The target was an Mth938-like domain-containing protein from Alphaproteobacteria, and the sequence used may represent just one of its domains. The binding site covered a helical face, the neighboring strands and a loop, mixing nonpolar side chains with charged ones. The binder was a nanobody.

Target sequence: MRSVPEVSERFLPERALIDSYGNGGFRFAGMSHQGSLLILADGMHAWRPGRFADVGLADFATVLSAGKQPAFLLFGTGATMHLPSPHLMQAFAEAGTALEAMTTGAAVRTYNILLAEKRDVAAALLAVELAR

Starting nanobody: QVQLVESGGGLVQAGDSLRLSCAASGLTSSILLMGWFRQAPGREREFVASIFLSTGNTYGTDSVKGRFAISRDNAKNTMYLQMNSLKPEDTAVYYCAALAEVGWDDGYDYWGQGTQVTVSS

Here is the predicted structure of the unmutated complex.
């Protein structure tokens, strides 16, 4: 069985601070990950979309169908801020998880601050070439 | 230069209400998140409530859920914390803070000086 893609690509069993980002990836816990990053209560995961235009509702399925939902998800939309579609916003509202879109750089910084405060923070971060 | 100034603290009885204000000046359009924190003597500063400015979504810590509400008046550049059903355990110095979209520090970019709330039994 291989229908849920990202469980097989989990890098850590728990959330970690992001040490740096750029060059299409992220560094955390002494590792380098190329590509986008999905951070949930159960750890750091590879995330499929490479660009905002490629993001669809299915890319949030793990978050939206989780048994234990975070209070909110930080959505790093890339080098520039992009507004999520009304369809996506409605899906998050119905699930009871707030969706907070911002640039990937802002999301990384906000994620690290909130994680250090021990808050239940999730993040979906599109990779960027240049750190801000 | 951004400044945050808290007001509205004081001495009250258990069960009373208070409304704290955080007046902001020098704000840029780049503030992502504002929040309230509190610190009681001998304890670590703790998160109370926050509001994301672009969405208006709010979040409060479990110990104040249902009793405290954060809100914002955009016309006055003022954030509020409505505190109802106050308990002695709520006694602390309350701080407002703001997180800018672009920043380099490991924490919130702006902090107020704090306002004391004392709840007697």
């Amino acid at each position: 069985m291989r229908s849920v893609p990202e469980v097989s690509e989990r890098f850590l069993p728990e959330r970690a601070l992001i040490d740096s980002y750029g060059n299409g990836g992220f560094r955390f816990a002494g590792m380098s990950h190329q590509g986008s990053l999905l951070i949930l209560a159960d750890g750091m995961h590879a995330w499929r979309p490479g660009r905002f235009a490629d993001v669809g509702l299915a890319d949030f399925a793990t978050v939206l169908s989780a048994g234990k939902q975070p209070a909110f998800l930080l959505f790093g939309t890339g080098a520039t801020m992009h507004l999520p579609s009304p369809h996506l916003m409605q899906a998050f509202a119905e699930a009871g998880t707030a969706l907070e879109a911002m640039t990937t750089g802002a999301a990384v910084r906000t994620y690290n601050i909130l994680l250090a405060e021990k808050r239940d923070v999730a993040a979906a971060l599109l990779a960027v070439e240049l750190a801000r | 230069q951004v400044q945050l100034v808290e007001s509205g603290g004081g001495l009250v009885q258990a069960g009373d209400s208070l409304r704290l204000s955080c007046a902001a000046s020098g704000l840029t359009s780049s503030i992502l998140l504002m929040g309230w924190f509190r610190q009681a003597p001998g304890r670590e500063r703790e998160f109370v409530a926050s509001i994301f400015l672009s969405t208006g979504n709010t979040y409060g810590t479990d110990s104040v859920k249902g009793r405290f509400a954060i809100s914002r008046d955009n016309a006055k550049n003022t954030m509020y914390l409505q505190m109802n059903s106050l308990k002695p355990e709520d006694t602390a110095v309350y701080y407002c803070a703001a997180l800018a979209e672009v920043g380099w520090d490991d924490g919130y970019d702006y902090w107020g000086q704090g306002t004391q709330v004392t709840v007697s039994s």

Residues were numbered sequentially along each chain, without an antibody numbering scheme. All structures and effects came from computational prediction, and none was measured.

At the outset, the nanobody's CDR2 lay against the target's strands, around Phe72, Leu74 and Glu100. CDR3 met the helical face at target Arg109, Thr110, Ile113 and Glu117, while framework residues Phe37 and Phe47 touched target Glu117 and Arg119, respectively. Each mutant was built from the best design so far and compared with it, beginning with this starting design.

With Phe52Ser in CDR2 and Asp109Trp in CDR3, the binder plausibly bound the target far worse in the prediction. Phe52 had rested against target Phe72, Leu74 and Glu100, and Asp109 had formed a salt bridge with target Arg109. The mutant could not be placed reliably, so its contacts were unknown. Serine offers little nonpolar surface and tryptophan has no charge, so either mutation could have been responsible.

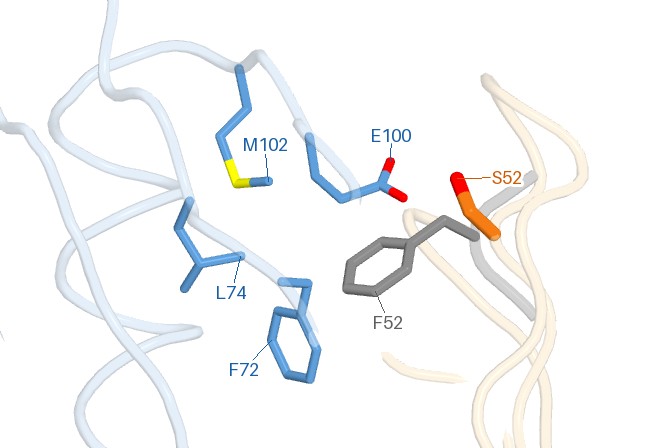
Phe52Ser, overlaid on the earlier design's pose near target Phe72, Leu74, Glu100 and Met102, with the old side chain in gray, the new one in orange and target residues in blue. Here and below, any dashes link polar atoms that lie close in one sampled model; the text counts only contacts that most of the models share.

As a result of Phe52Pro and Ala100Pro, much of the predicted affinity was lost. No dependable binding arrangement emerged. The first mutation again removed the aromatic ring from the target's strands. The second fell in CDR3, where the backbone of Ala100 had hydrogen bonded to target Arg109. Proline restricts the backbone and lacks an amide hydrogen, so it may have distorted either loop.

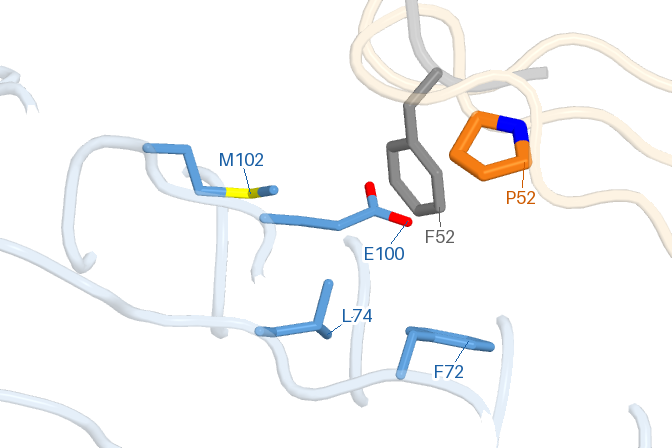
Phe52Pro beside target Phe72, Leu74, Glu100 and Met102.

In this binder, Leu99Gln sharply reduced predicted binding. Leu99 in CDR3 had lain against target Thr110 and Ile113, and with glutamine the position of the nanobody became uncertain. Glutamine is similar in size, but its amide is costly to bury without hydrogen-bond partners. This single mutation suggested that the patch needed a nonpolar side chain.

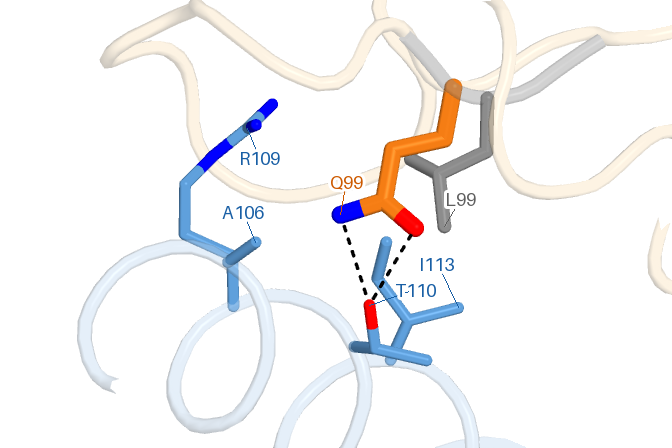
Leu99Gln near target Ala106, Arg109, Thr110 and Ile113.

With Gly107Asp and Tyr108Lys, both in CDR3, the modelled complex seemed far more loosely bound. The Gly107 backbone had hydrogen bonded to target Arg109, and the Tyr108 ring had covered target Ile113 and Glu117. On paper, the new charges complemented Arg109 and Glu117, yet no trustworthy pose was found. Losing the ring or the flexibility of glycine may have outweighed any attraction.

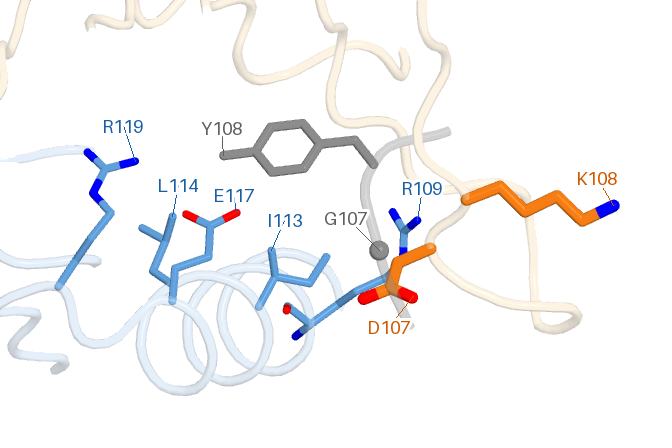
Gly107Asp and Tyr108Lys, overlaid on the earlier design's pose near target Arg109, Ile113, Leu114, Glu117 and Arg119.

Once Ser50Trp and Phe52Tyr were in place in CDR2, the binder was expected to bind much worse. Ser50 had hydrogen bonded to target Arg119, and Phe52 had occupied the patch around target Phe72 and Leu74. The mutant had no well-defined placement. Tryptophan may have been too bulky for a serine's space, or the tyrosine hydroxyl may have been unwelcome on a largely nonpolar surface.

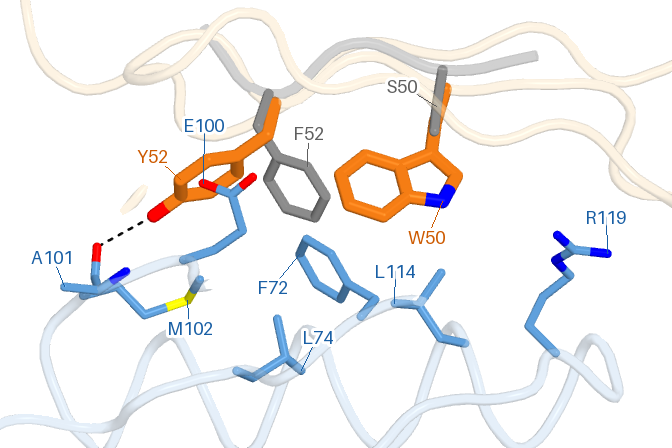
Ser50Trp and Phe52Tyr among target Phe72, Leu74, Glu100, Met102, Leu114 and Arg119.

Following Leu32Phe in CDR1, predicted affinity dropped steeply. Leu32 had only grazed target Met102, Ala106 and Thr110, whereas phenylalanine pressed against them. Binder Asn57 also gained contact with target Glu100, but binder Tyr108 lost its packing against target Glu117. The contacts did not readily explain so large a drop, though the ring may have been a tight fit. The starting design remained the best design so far.

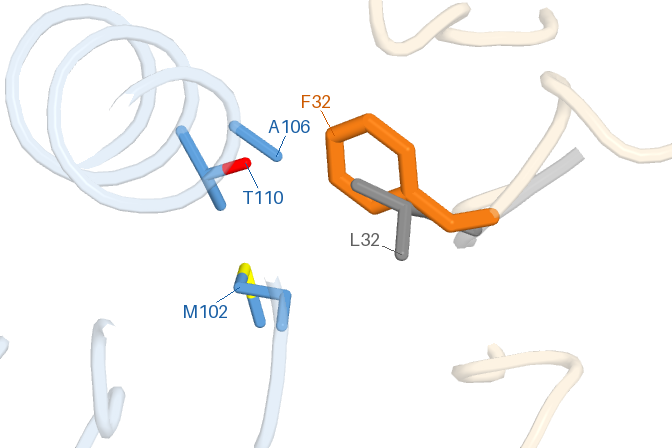
Leu32Phe next to target Met102, Ala106 and Thr110.

Together, Leu99Phe and Ala100Gly in CDR3 boosted predicted binding. Phe99 met target Thr110 and Ile113 as leucine had, and Gly100 kept the backbone hydrogen bond to target Arg109. Elsewhere, binder Leu32 gained packing against target Ala106, binder Phe52 against target Thr110, and binder Asn57 against target Glu100. A broader nonpolar side chain next to a more flexible backbone may have let the loops settle closer, although the contributions could not be separated. Both mutations were carried forward in the new best design so far.

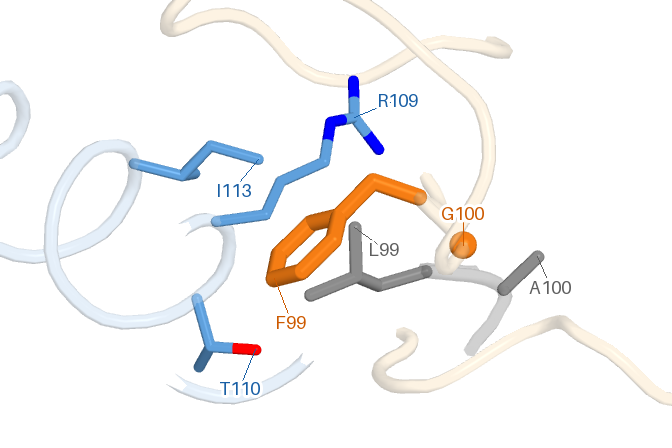
Leu99Phe and Ala100Gly with target Arg109, Thr110 and Ile113.

With Glu101Phe and Asp109Tyr in CDR3, the predicted complex appeared much looser. Glu101 had made only slight contact with target Ala106 and Arg109, while Asp109 had been salt-bridged to that arginine. The mutant could not be positioned with confidence. Both mutations traded a carboxylate for a ring, probably weakening the loop's attraction to the positive charge.

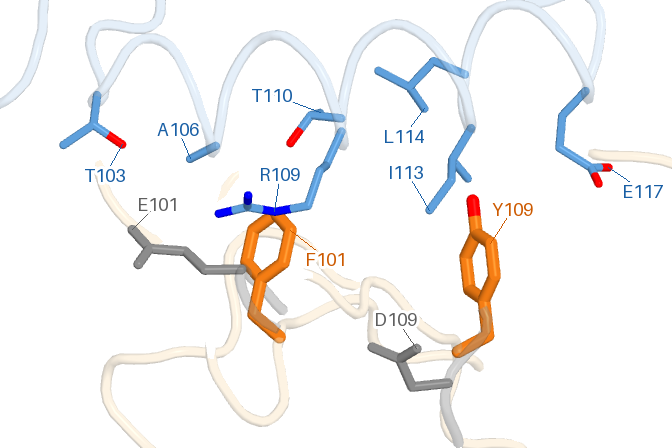
Glu101Phe and Asp109Tyr near target Ala106, Arg109, Thr110, Ile113 and Glu117.

Carrying Phe52Leu and Phe99Leu, the binder plausibly bound far worse in the model. The pose shifted. Phe52 had spanned target Phe72, Leu74, Glu100, Met102 and Thr110, but Leu52 reached only Phe72 and Leu114. Leu99, the original residue restored, touched target Arg109 as well as Thr110 and Ile113.

In the shifted pose, binder Leu33 met target Ile113 and Leu114, and binder Phe47 moved from target Arg119 to Glu117. Binder Phe37 left target Glu117, and binder Asn57 lost its hydrogen bond to target Glu100. Leucine seemed too small to hold the strand patch at position 52, but the reversion at 99 may have shared the blame.

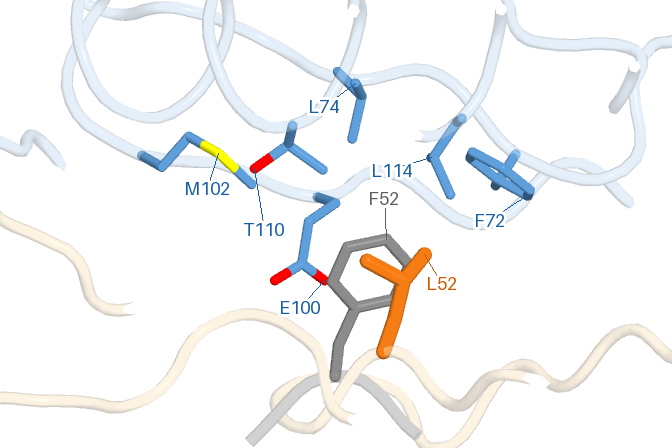
Phe52Leu among target Phe72, Leu74, Glu100, Met102, Thr110 and Leu114.

As a result of Glu101Ile, a large share of the computed affinity was lost. Although the CDR3 glutamate had merely brushed target Ala106 and Arg109, replacing it left no reliable pose. Direct contact did not account for this. The negative charge may have acted on the arginine at a distance, or the branched isoleucine may have altered the loop's shape.

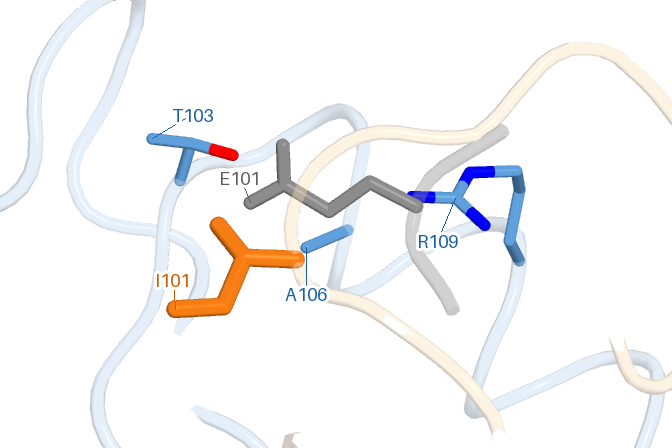
Glu101Ile near target Thr103, Ala106 and Arg109.

In CDR2, Ser50Asp and Thr55Asn reduced predicted binding. Asp50 turned the serine's hydrogen bond with target Arg119 into a salt bridge, and framework Arg45 gained another with target Glu117. Asn55 kept the hydrogen bond to target Glu100 but lost threonine's packing there. Binder Phe52 also lost contact with target Thr110, and binder Tyr108 lost both its hydrogen bond and its packing with target Glu117. The new ion pairs apparently did not repay the poorer fit, perhaps because charged groups must shed water to pair.

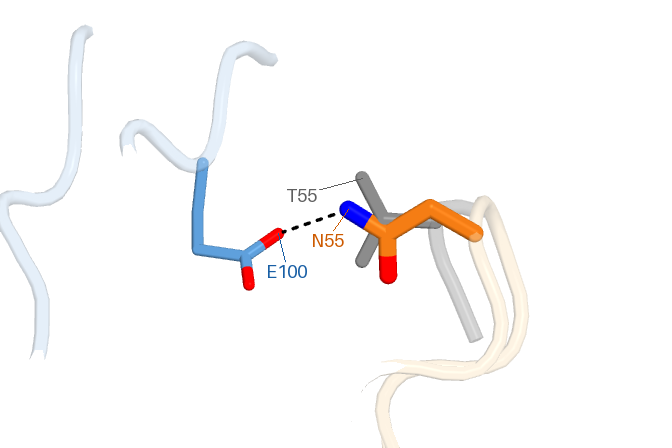
Thr55Asn beside target Glu100.

With Glu101Arg, the complex was predicted to be far more loosely bound. This reversed a CDR3 charge lying near target Ala106 and Arg109, and the binding arrangement again became uncertain. Repulsion between arginines was a reasonable explanation. Since neutral isoleucine had also fared badly, however, losing the glutamate itself was the more likely common cause.

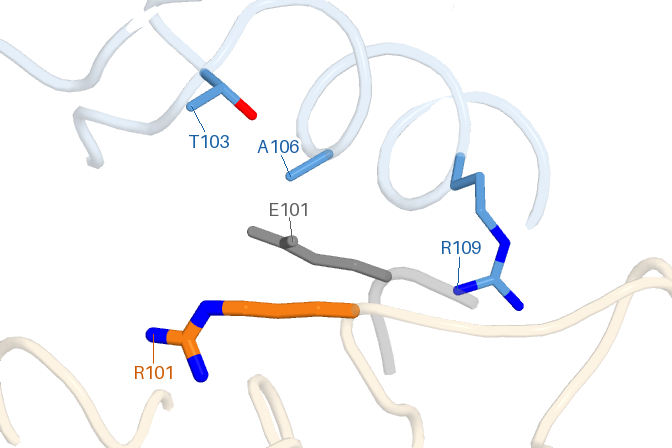
Glu101Arg near target Thr103, Ala106 and Arg109.

With Asn57Pro in CDR2, the binder was expected to bind the target much worse. Asn57 had both touched and hydrogen bonded to target Glu100. Proline lay against target Ala98 and Glu100 but could not donate that bond, and binder Tyr59 lost its own hydrogen bond to the same glutamate. Leaving the carboxylate with fewer partners probably hurt, as may the stiffer backbone.

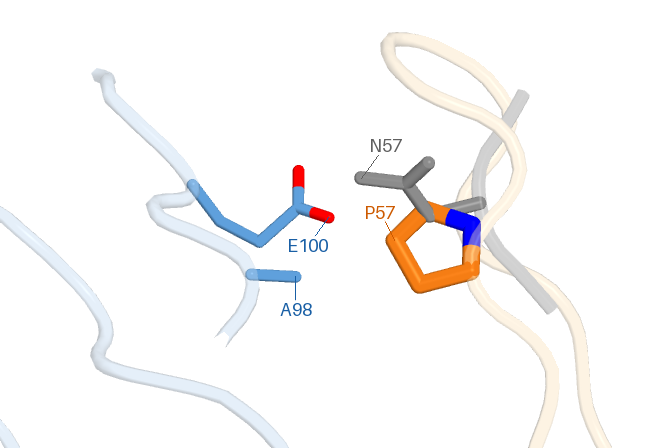
Asn57Pro against target Ala98 and Glu100.

Through Gly103Tyr and Tyr108Ile in CDR3, predicted affinity fell substantially. Gly103 had been at the fringe of target Arg109, while Tyr108 had covered target Ile113 and Glu117 and hydrogen bonded to the latter. No credible placement remained. Isoleucine is nonpolar but lacks a ring's broad face, and the loop may also have needed glycine at 103 to turn.

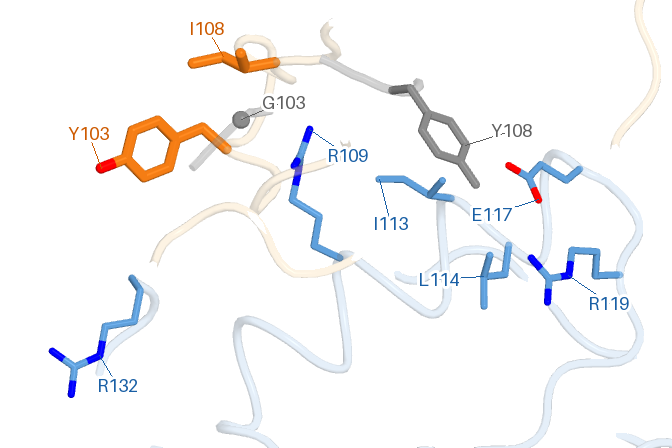
Gly103Tyr and Tyr108Ile, overlaid on the earlier design's pose near target Arg109, Ile113, Leu114, Glu117 and Arg119.

On its own, Tyr108Lys greatly weakened modelled binding. The tyrosine's contacts with target Ile113 and Glu117 gave way to an unresolved pose. A lysine that could in principle pair with the glutamate was apparently no substitute for a ring over the isoleucine. This mutation might also have sufficed to explain the earlier loss seen alongside Gly107Asp.

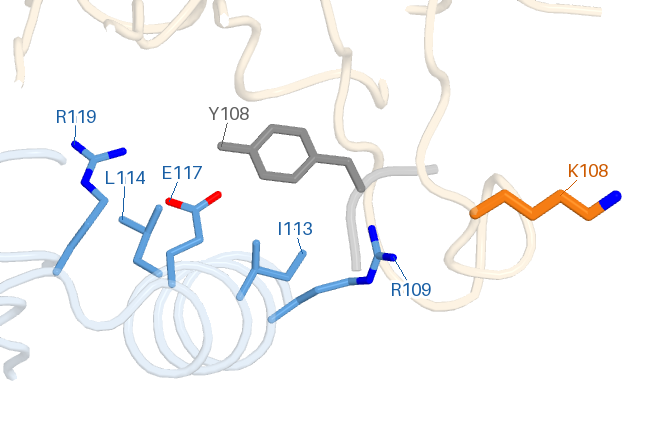
Tyr108Lys, overlaid on the earlier design's pose near target Arg109, Ile113, Leu114, Glu117 and Arg119.

With Tyr59Phe in CDR2 and Gly107Leu in CDR3, the predicted complex seemed more tightly bound. Phe59 kept the ring against target Ala71 and Phe72 while giving up the hydrogen bond to target Glu100. Gly107 had by then been only skimming target Arg109 and Ile113, whereas Leu107 made a backbone hydrogen bond to Arg109. Binder Asn57 gained contact with target Ala98, and binder Asp106 with target Asn112. Leucine may have steadied the loop, and phenylalanine may have suited its nonpolar neighbors, but neither was tested alone. Both were kept, and this mutant became the best design so far.

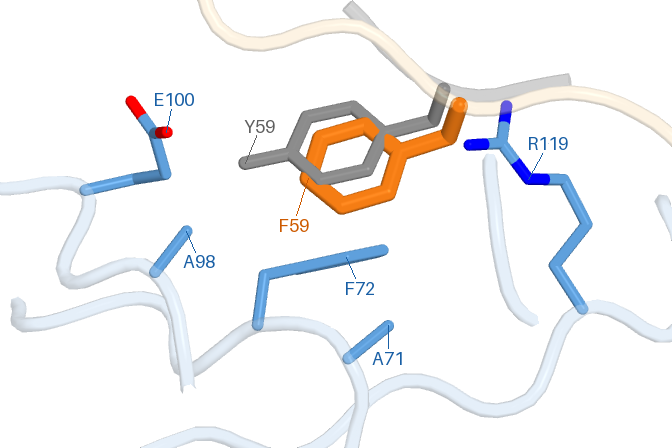
Tyr59Phe near target Ala71, Phe72, Ala98, Glu100 and Arg119.

With Tyr108Trp in CDR3, the binder plausibly bound the target better in the prediction. Tryptophan stayed on target Ile113 but gave up tyrosine's packing and hydrogen bond with target Glu117. Binder Ser50 also lost its hydrogen bond to target Arg119, while binder Leu33 and Phe59 both gained contact with target Leu114. Nonpolar burial appeared to outweigh the lost polar bonds. Together with the lysine and isoleucine mutants, this suggested a preference for a large aromatic at 108. The mutation was carried into the best design so far.

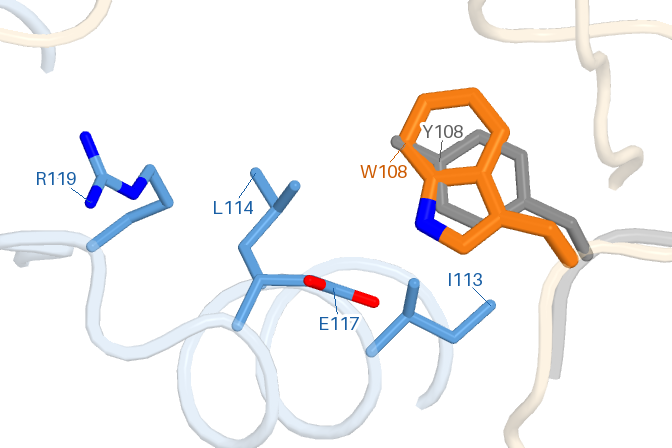
Tyr108Trp beside target Ile113, Leu114, Glu117 and Arg119.

As a result of Leu33Thr in CDR1 and Gly103Arg in CDR3, computed affinity was heavily reduced. Leu33 had rested on target Leu114, and Gly103 had lain just within reach of target Arg109. The mutant could not be reliably placed. Threonine shortened a nonpolar side chain, while arginine both displaced a glycine and brought like charges close, so either could have caused the loss.

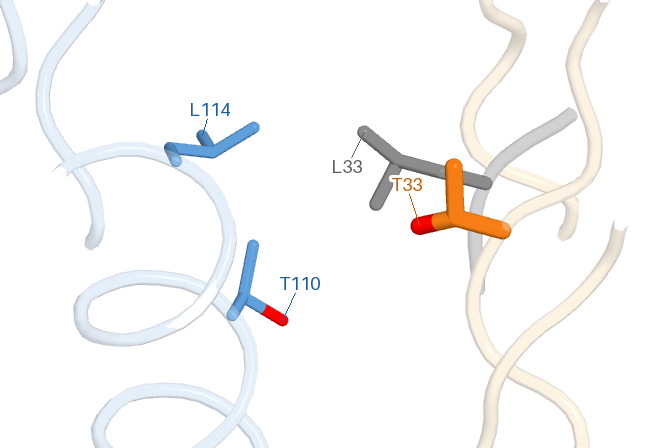
Leu33Thr near target Thr110 and Leu114.

The best design overall carried Tyr59Phe, Leu99Phe, Ala100Gly, Gly107Leu and Tyr108Trp. It was predicted to bind far better than the starting nanobody, with a confidently modelled interface.

Final nanobody: QVQLVESGGGLVQAGDSLRLSCAASGLTSSILLMGWFRQAPGREREFVASIFLSTGNTFGTDSVKGRFAISRDNAKNTMYLQMNSLKPEDTAVYYCAAFGEVGWDDLWDYWGQGTQVTVSS

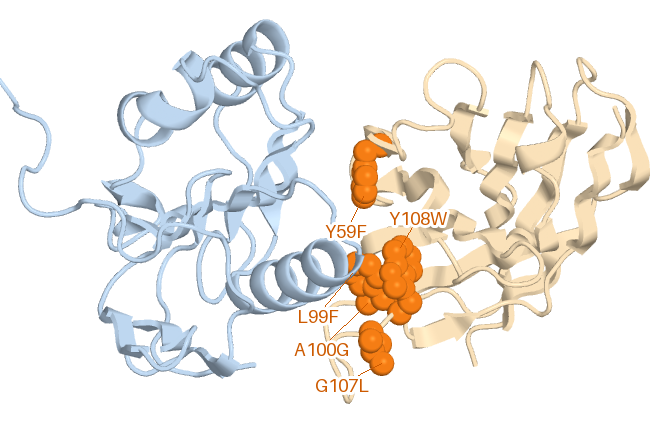
The whole final complex, with the target in pale blue, the binder in pale orange and side chains differing from the start as orange spheres.

Overall, the predictions favored broad nonpolar coverage of the target. That meant binder Phe52 on target Phe72 and Leu74, binder Phe99 on target Thr110 and Ile113, binder Trp108 on target Ile113, and binder Leu33 and Phe59 on target Leu114. Framework Phe37 and Phe47 flanked this area at target Glu117 and Arg119. Every replacement of Phe52 fared badly, though always in company with another mutation.

The favored design also supplied polar partners at specific points. Target Glu100 took hydrogen bonds from binder Thr55 and Asn57. Target Arg109 was held by salt bridges from binder Asp106 and Asp109 and by the backbone at binder positions 100, 105 and 107, with binder Glu101 nearby.

The predictions disfavored polar side chains at binder position 99, nonaromatic ones at 108, phenylalanine at 32, proline at 57 and the loss of Glu101. Less certainly, because the mutations came in pairs, they argued against replacing binder Asp109 or Gly103, or giving up close packing for extra salt bridges.